# Fitting a minibinder to the aromatic surface of MsrA

How does a small protein cover exposed aromatic rings while also satisfying the charged groups among them? Rings favor nonpolar company, but a charge taken out of water needs a polar partner. This site on bacterial peptide methionine sulfoxide reductase MsrA presents both to a 90-residue minibinder.

Target sequence: MRNAALAVLLVLATSLHAAPLQKAAFAAGCFWCAEAAFQDLPGVVDVVSGYTGGSVPHPTYEQVSAGGTGHREAVEITFDPAKITYGQLLDVFWRNIDPTDPAGQFCDKGQQYLAAIYVRDDAQRQLAELSLRNAKKRFGYVFTDILPAGPFYRAEEYHQDYYKKNPFRYHFYRAGCKRDERLKEVWGRR

Starting binder: MTFRQAVARELRRRQLPPGDNDLSDPRQMFELVAEVFRRMVRRGEVSPDASLSIREREAAIERKRKEIEALSDEEELIKALFELIDILER

Computed backbone of the complex, before any changes:
């Protein structure tokens, strides 16, 4: 009885120290590029390319690309908060967008390519709002939305891990779109 | 919009089929590049600073097609593809 009670308390204590994984969602233009920005970060467990922010359930790539669904191309990130913070994810997000673009991101124009931070709770909202205030101090005006997180729809398997599965096509797209050149103009290399 | 940007946007709009071998991607990209150029010609969107005529650039497509068909090295195929893009932007 006493030894069994001690073993139960030890198991409960170890279970109470386990931190659950958390999720974040960002729209940063082309989700091939957004996925590549987050996938290999220490503490990021998984990155899913998908659609969110619109009212059409289970949209296709063709529907979102045509515009009019309200959805944006986005990534949903599963992360270990003991290894990487939401604030650090926000830093990566900002450094991978043009905050001054009102029409989309880089060579992708349309509402579905506009930048956004989708916040899941008040803690994320407060950090996102602080990060937006800091971006506004730097750029004067910023076209990044902070929106409540809603349903996230996984994109077609063709789009998942695109930069790994299709390295030639990915780099061809990224170079042709001049994403890295524009990021250097906006943020500099420090 | 530059020709390279138009190619990049078309690659996003299109779901290209999976390749059968290591050389499939550069060859599929060649056909995409050629198609985008011919589409831009039809729409009157070819660069105003072009140093080559449309006919000369279409002839370059056909010369590069033969060159690419003869190549078996991925790096050489990629080089030939980017050379074509540079020619089509002239």
């Amino acid at each position: 009885m006493r030894n069994a009670a001690l073993a139960v308390l030890l198991v409960l204590a170890t279970s109470l120290h386990a931190a659950p994984l958390q999720k974040a969602a960002f729209a940063a233009g082309c989700f091939w590029c957004a996925e590549a920005a987050f996938q290999d970060l220490p503490g990021v467990v998984d990155v899913v390319s998908g659609y969110t922010g619109g009212s059409v359930p289970h949209p296709t790539y063709e529907q979102v690309s045509a515009g009019g669904t309200g959805h944006r191309e986005a990534v949903e990130i599963t992360f270990d908060p003991a290894k990487i913070t939401y604030g650090q994810l926000l830093d990566v997000f900002w450094r991978n967008i043009d905050p001054t673009d009102p029409a989309g991101q880089f060579c992708d124009k349309g509402q579905q390519y506009l930048a956004a931070i989708y916040v899941r709770d008040d803690a994320q909202r407060q950090l996102a709002e602080l990060s937006l205030r800091n971006a506004k101090k730097r750029f004067g005006y910023v076209f990044t939305d902070i929106l409540p997180a809603g349903p996230f729809y996984r994109a077609e398997e063709y789009h998942q891990d695109y930069y790994k599965k299709n390295p030639f096509r990915y780099h061809f797209y990224r170079a042709g779109c001049k994403r890295d050149e524009r990021l250097k103009e906006v943020w500099g290399r420090r | 919009m530059t020709f390279r940007q138009a190619v990049a946007r078309e690659l996003r709009r299109r779901q290209l089929p999976p390749g059968d071998n290591d050389l499939s991607d550069p060859r599929q990209m060649f056909e995409l590049v050629a198609e985008v150029f011919r589409r831009m010609v039809r729409r009157g969107e070819v660069s105003p600073d072009a140093s080559l005529s449309i006919r000369e650039r279409e002839a370059a497509i056909e010369r590069k097609r033969k060159e690419i068909e003869a190549l078996s090295d991925e790096e050489e195929l990629i080089k030939a593809l980017f050379e074509l893009i540079d020619i089509l932007e002239r």

Each mutant is made from the current lead and compared with it, beginning with the starting binder. All structures here are modelled, so every effect on binding is a prediction rather than a measurement.

## Helix 1 and the contacts around it

Problem: What happens when the binder takes Pro17 to Lys in the loop after helix 1, along with Ile78 to Val in helix 4?

Solution: Predicted binding is greatly reduced. Pro17 makes a backbone hydrogen bond to target Arg169, and Ile78 rests against target Phe168. The mutant cannot be placed reliably. A floppier loop or a smaller nonpolar side chain could be responsible.

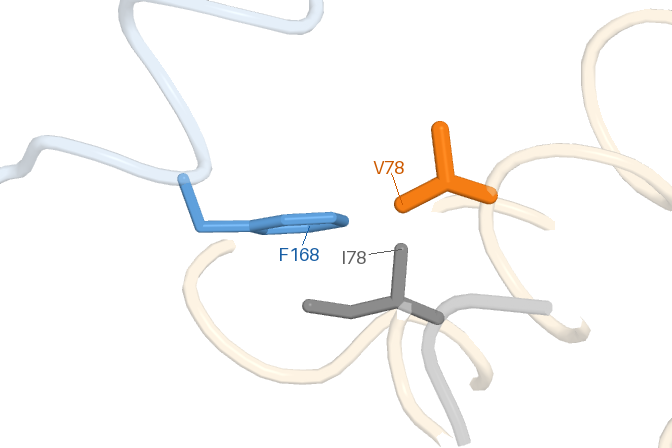
Ile78 to Val beside target Phe168, with the old side chain gray, the new one orange and the target blue. Throughout, dashed lines are the polar contacts of just the one model drawn; the text follows the consensus of the predictions, so the two can differ.

Problem: How does the binder fare with Arg12 to Lys in helix 1 and Leu81 to Glu in helix 4?

Solution: The pair reduces predicted binding. Lysine keeps arginine's contacts, including packing against target Cys30, Trp32 and Tyr173, hydrogen bonds to Tyr61 and a salt bridge to Glu73. Binder position 81 trades packing against target Phe168 and Phe172 for a salt bridge to Arg169. Uncovering those rings is a plausible cost, although neither mutation is tested alone.

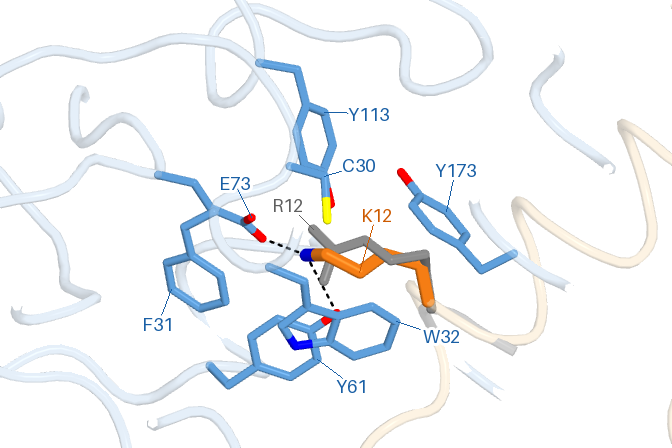
Arg12 to Lys among target Cys30, Trp32, Tyr61, Glu73 and Tyr173.

Problem: What about Arg12 to Trp by itself?

Solution: Predicted binding is sharply reduced, and no dependable bound arrangement emerges. Tryptophan might seem suited to aromatic neighbors, but it is bulky and cannot form the salt bridge to target Glu73. This pocket appears to prefer a slender, positive side chain.

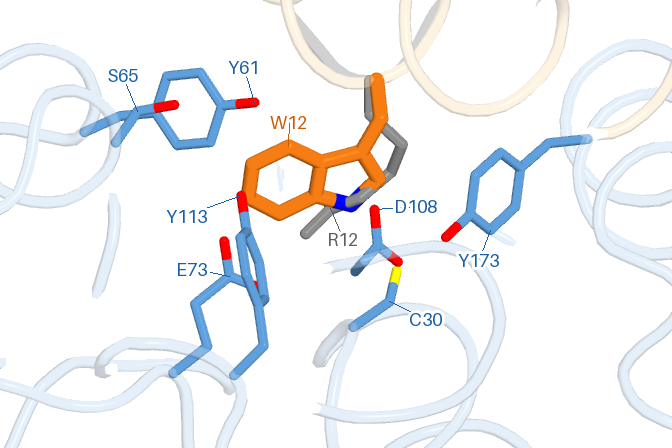
Arg12 to Trp with target Tyr61, Glu73, Asp108 and Tyr173.

Problem: What follows from Arg12 to Asn with its helix neighbor Arg13 to Glu?

Solution: There is a large reduction in predicted binding, and the binder's placement becomes uncertain. Arg13 only grazes target Tyr61, whereas Arg12 reaches target Glu73. Short, neutral asparagine probably cannot do that job, and the added negative charge may also hurt.

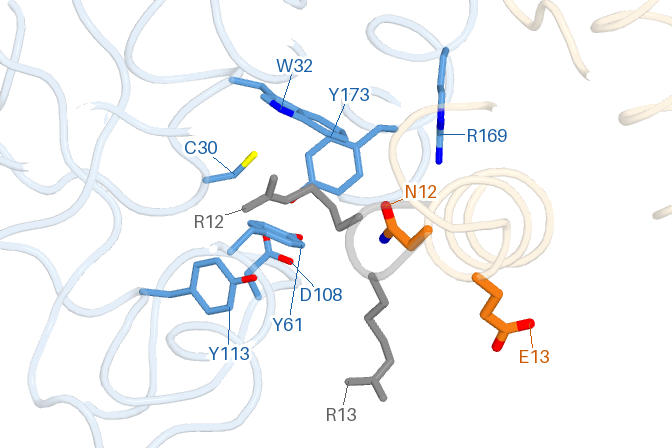
Arg12 to Asn and Arg13 to Glu with target Trp32, Tyr61, Asp108 and Tyr173.

## The loop and the surrounding helices

Problem: What do Phe3 to Glu in helix 1 and Asp25 to Glu in helix 2 do together?

Solution: They reduce predicted binding, and the binder sits differently. Asp25 touches target Phe168 and forms a salt bridge to Arg169, while Glu25 finds no lasting partner here. Binder position 3 has none before or after, but replacing a ring with a charge could disturb the fold.

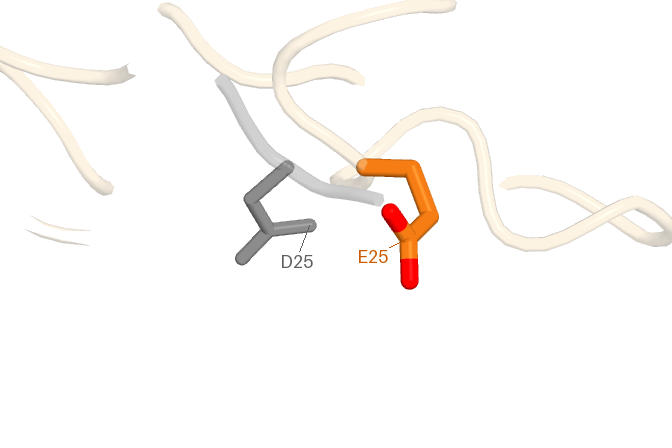
Asp25 to Glu, with the binders overlaid and no target residue close enough to draw.

Problem: How does Leu16 to Gln in the loop compare?

Solution: Predicted binding is reduced. Leu16 lies against target Arg169 and makes backbone hydrogen bonds to it and to Tyr158, whereas glutamine holds no consistent contact. Binder Pro17 and Asp25 also lose their bonds to target Arg169, suggesting that leucine organizes this region.

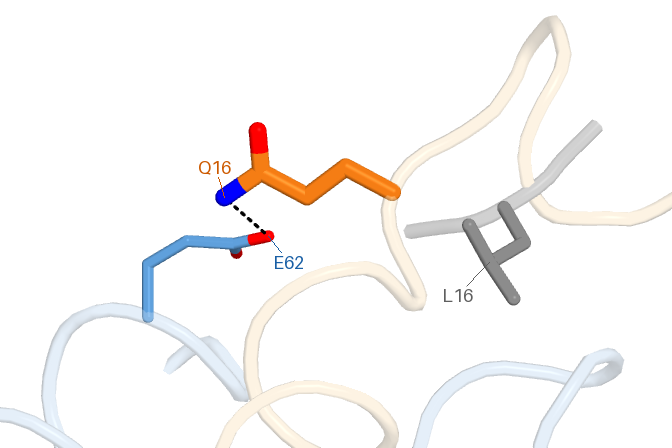
Leu16 to Gln near target Glu62, with the binders overlaid.

Problem: What comes of Met29 to Trp in helix 2 plus Ile78 to Tyr in helix 4?

Solution: Expected binding is much reduced, with no trustworthy model of the complex. Both original side chains meet target Phe168, and the methionine also reaches Phe172. Two large rings may crowd a space that aliphatic side chains already fill.

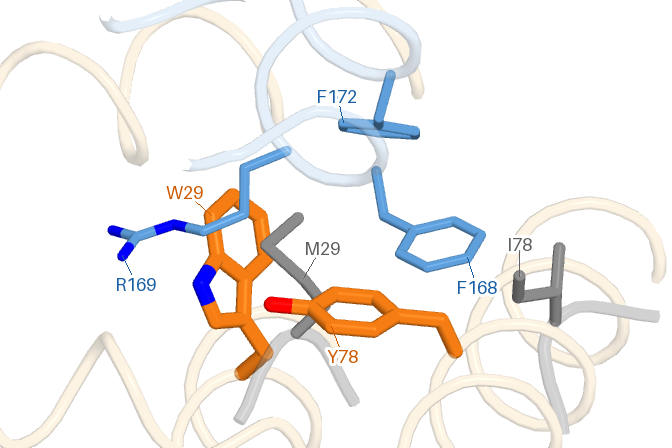
Met29 to Trp and Ile78 to Tyr beside target Phe168, Arg169 and Phe172.

Problem: How does the binder respond to Arg9 to Phe and Arg12 to Gly, both in helix 1?

Solution: Predicted binding is strongly reduced, and the bound position is unresolved. Arg9 originally touches target Cys107. Glycine removes the side chain that reaches target Glu73 and may loosen the helix, though its effect cannot be separated from the phenylalanine's.

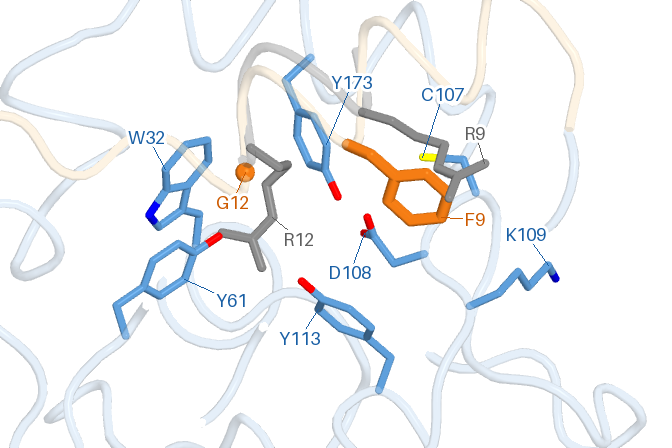
Arg9 to Phe and Arg12 to Gly with target Trp32, Tyr61, Cys107 and Asp108.

Problem: What does Gly19 to Glu do in the loop?

Solution: It reduces predicted binding. Glycine just brushes target Arg169, glutamate gains no stable partner, and binder Gln28 loses its hydrogen bond to that arginine. The loop may depend on glycine's backbone freedom.

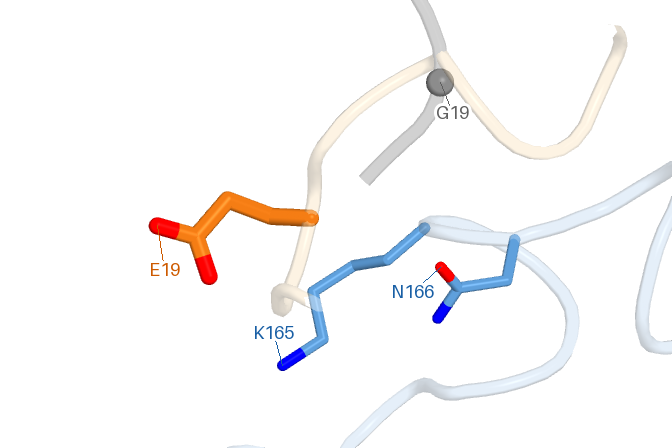
Gly19 to Glu near target Lys165 and Asn166, with the binders overlaid.

## Around target Phe168 and Phe172

Problem: What is the effect of Pro26 to Ala in helix 2?

Solution: Predicted binding is greatly improved, and this mutant replaces the starting binder as the current lead. Both side chains touch target Phe168, so the local contact does not explain the gain. Elsewhere, binder Leu11 reaches target Trp32 and binder Arg14 gains a backbone hydrogen bond to target Tyr158, while binder Ala8 and Arg9 lose some packing. Alanine favors helices and may let the binder settle differently.

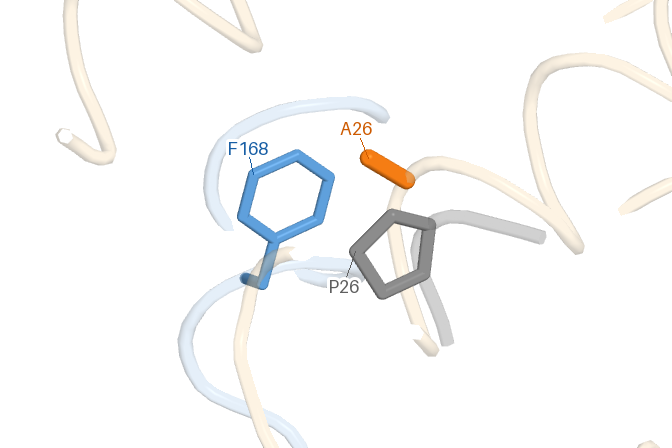
Pro26 to Ala beside target Phe168.

Problem: With Ala26 in place, how do Glu74 to Phe and Leu77 to Pro in helix 4 fare?

Solution: Predicted binding is essentially unchanged, and neither is kept. Glu74 touches target Phe168 and hydrogen-bonds to His171, contacts that phenylalanine gives up. Proline, like leucine, meets target Phe168. A new hydrogen bond from binder Arg4 to the backbone of target Gly176 may offset the losses.

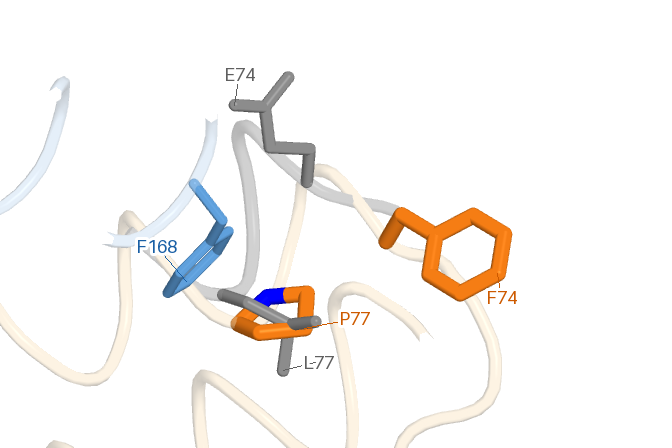
Glu74 to Phe and Leu77 to Pro near target Phe168, with the binders overlaid.

Problem: What about Arg14 to Phe in the loop?

Solution: This leaves predicted binding about unchanged, so the current lead stands. The backbone hydrogen bond to target Tyr158 gives way to a glancing touch, suggesting that the bond contributes little.

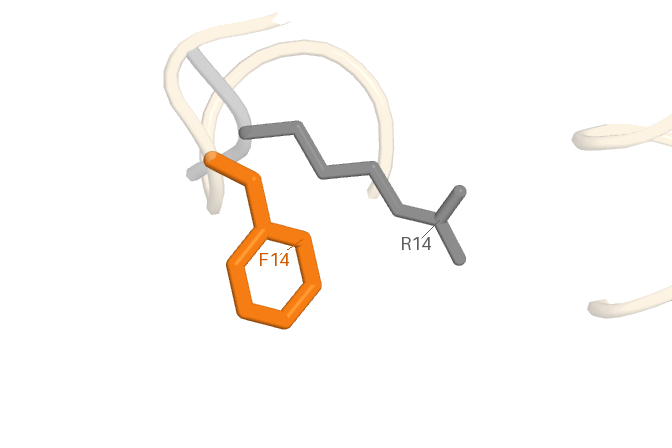
Arg14 to Phe, with no target residue near enough to show.

Problem: How does Arg13 to Leu in helix 1 combine with Leu77 to Ala in helix 4?

Solution: Predicted binding is reduced. Binder position 13 still only skims the target, and alanine retains contact with target Phe168. However, binder Ile78 loses its packing against target Phe172, hinting at a less snug helix 4.

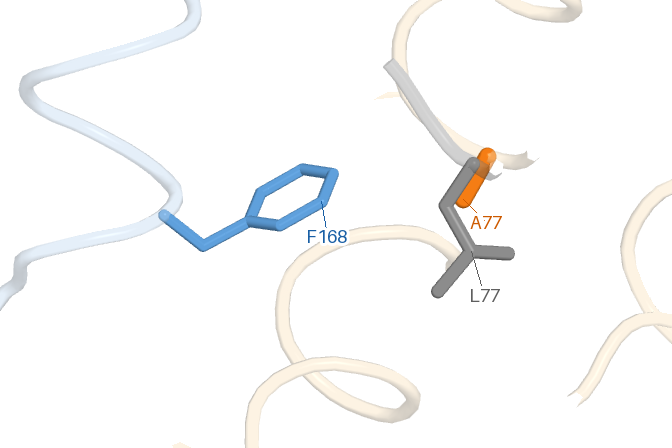
Leu77 to Ala beside target Phe168.

Problem: What results from Val7 to Ser in helix 1 and Glu75 to Asp in helix 4?

Solution: Computed binding is greatly reduced, and the binder docks differently. Valine rests on target Phe172, while the small, polar serine makes no persistent contact. Binder position 75 has none in either form, making the lost valine the likelier, though unproven, cause.

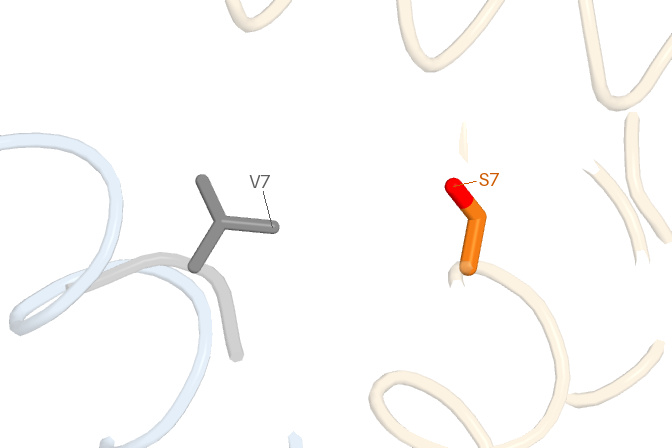
Val7 to Ser, with the binders overlaid and no target residue within drawing range.

Problem: What happens when Asp25 to Glu in helix 2 is paired with Phe82 to Val in helix 4?

Solution: Predicted binding is improved, and both mutations join the current lead. Glu25 keeps the contact with target Phe168 and the salt bridge to Arg169, and its longer chain adds packing against that arginine. Binder Phe82 covers target Phe172, Ala175 and Gly176, whereas valine touches only Ala175. Neither mutation can take sole credit. Glu25 also appears in the unfavorable pairing with Phe3 to Glu, so its company evidently matters.

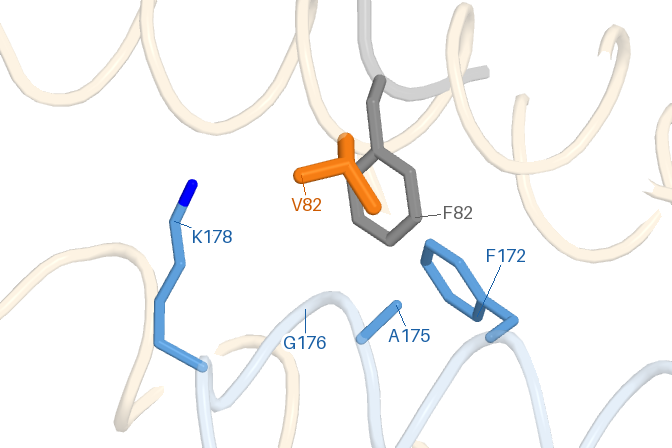
Phe82 to Val with target Phe172, Ala175, Gly176 and Lys178.

## The whole interface

The best design carries Asp25 to Glu, Pro26 to Ala and Phe82 to Val, and its predicted binding is greatly improved over the start.

Final binder: MTFRQAVARELRRRQLPPGDNDLSEARQMFELVAEVFRRMVRRGEVSPDASLSIREREAAIERKRKEIEALSDEEELIKALVELIDILER

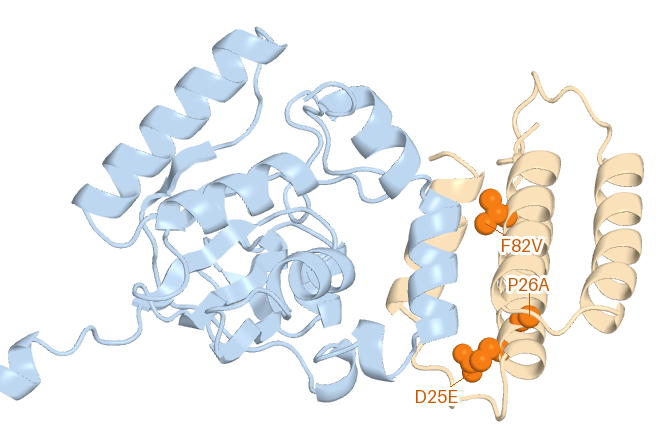
The final complex, with the target pale blue, the binder pale orange and side chains that differ from the start as orange spheres.

The predictions favor a long, positive side chain at binder position 12, where arginine lies among target Trp32, Tyr61 and Tyr173 and pairs with Glu73 and Asp108. They also favor aliphatic cover for target Phe168 and Phe172, supplied by binder Val7, Met29, Ile78 and Leu81. Around target Arg169, the preferred binder has Leu16, Pro17 and Gly19 in its loop, an acid at position 25 and alanine at 26. Binder positions 14 and 74 appear more forgiving, and valine suffices at 82.

The models argue against an uncharged residue at binder position 12, glutamine at 16 and glutamate at 19. Less directly, the paired mutations caution against polar side chains at 7 and 81 and bulky rings at 29 and 78.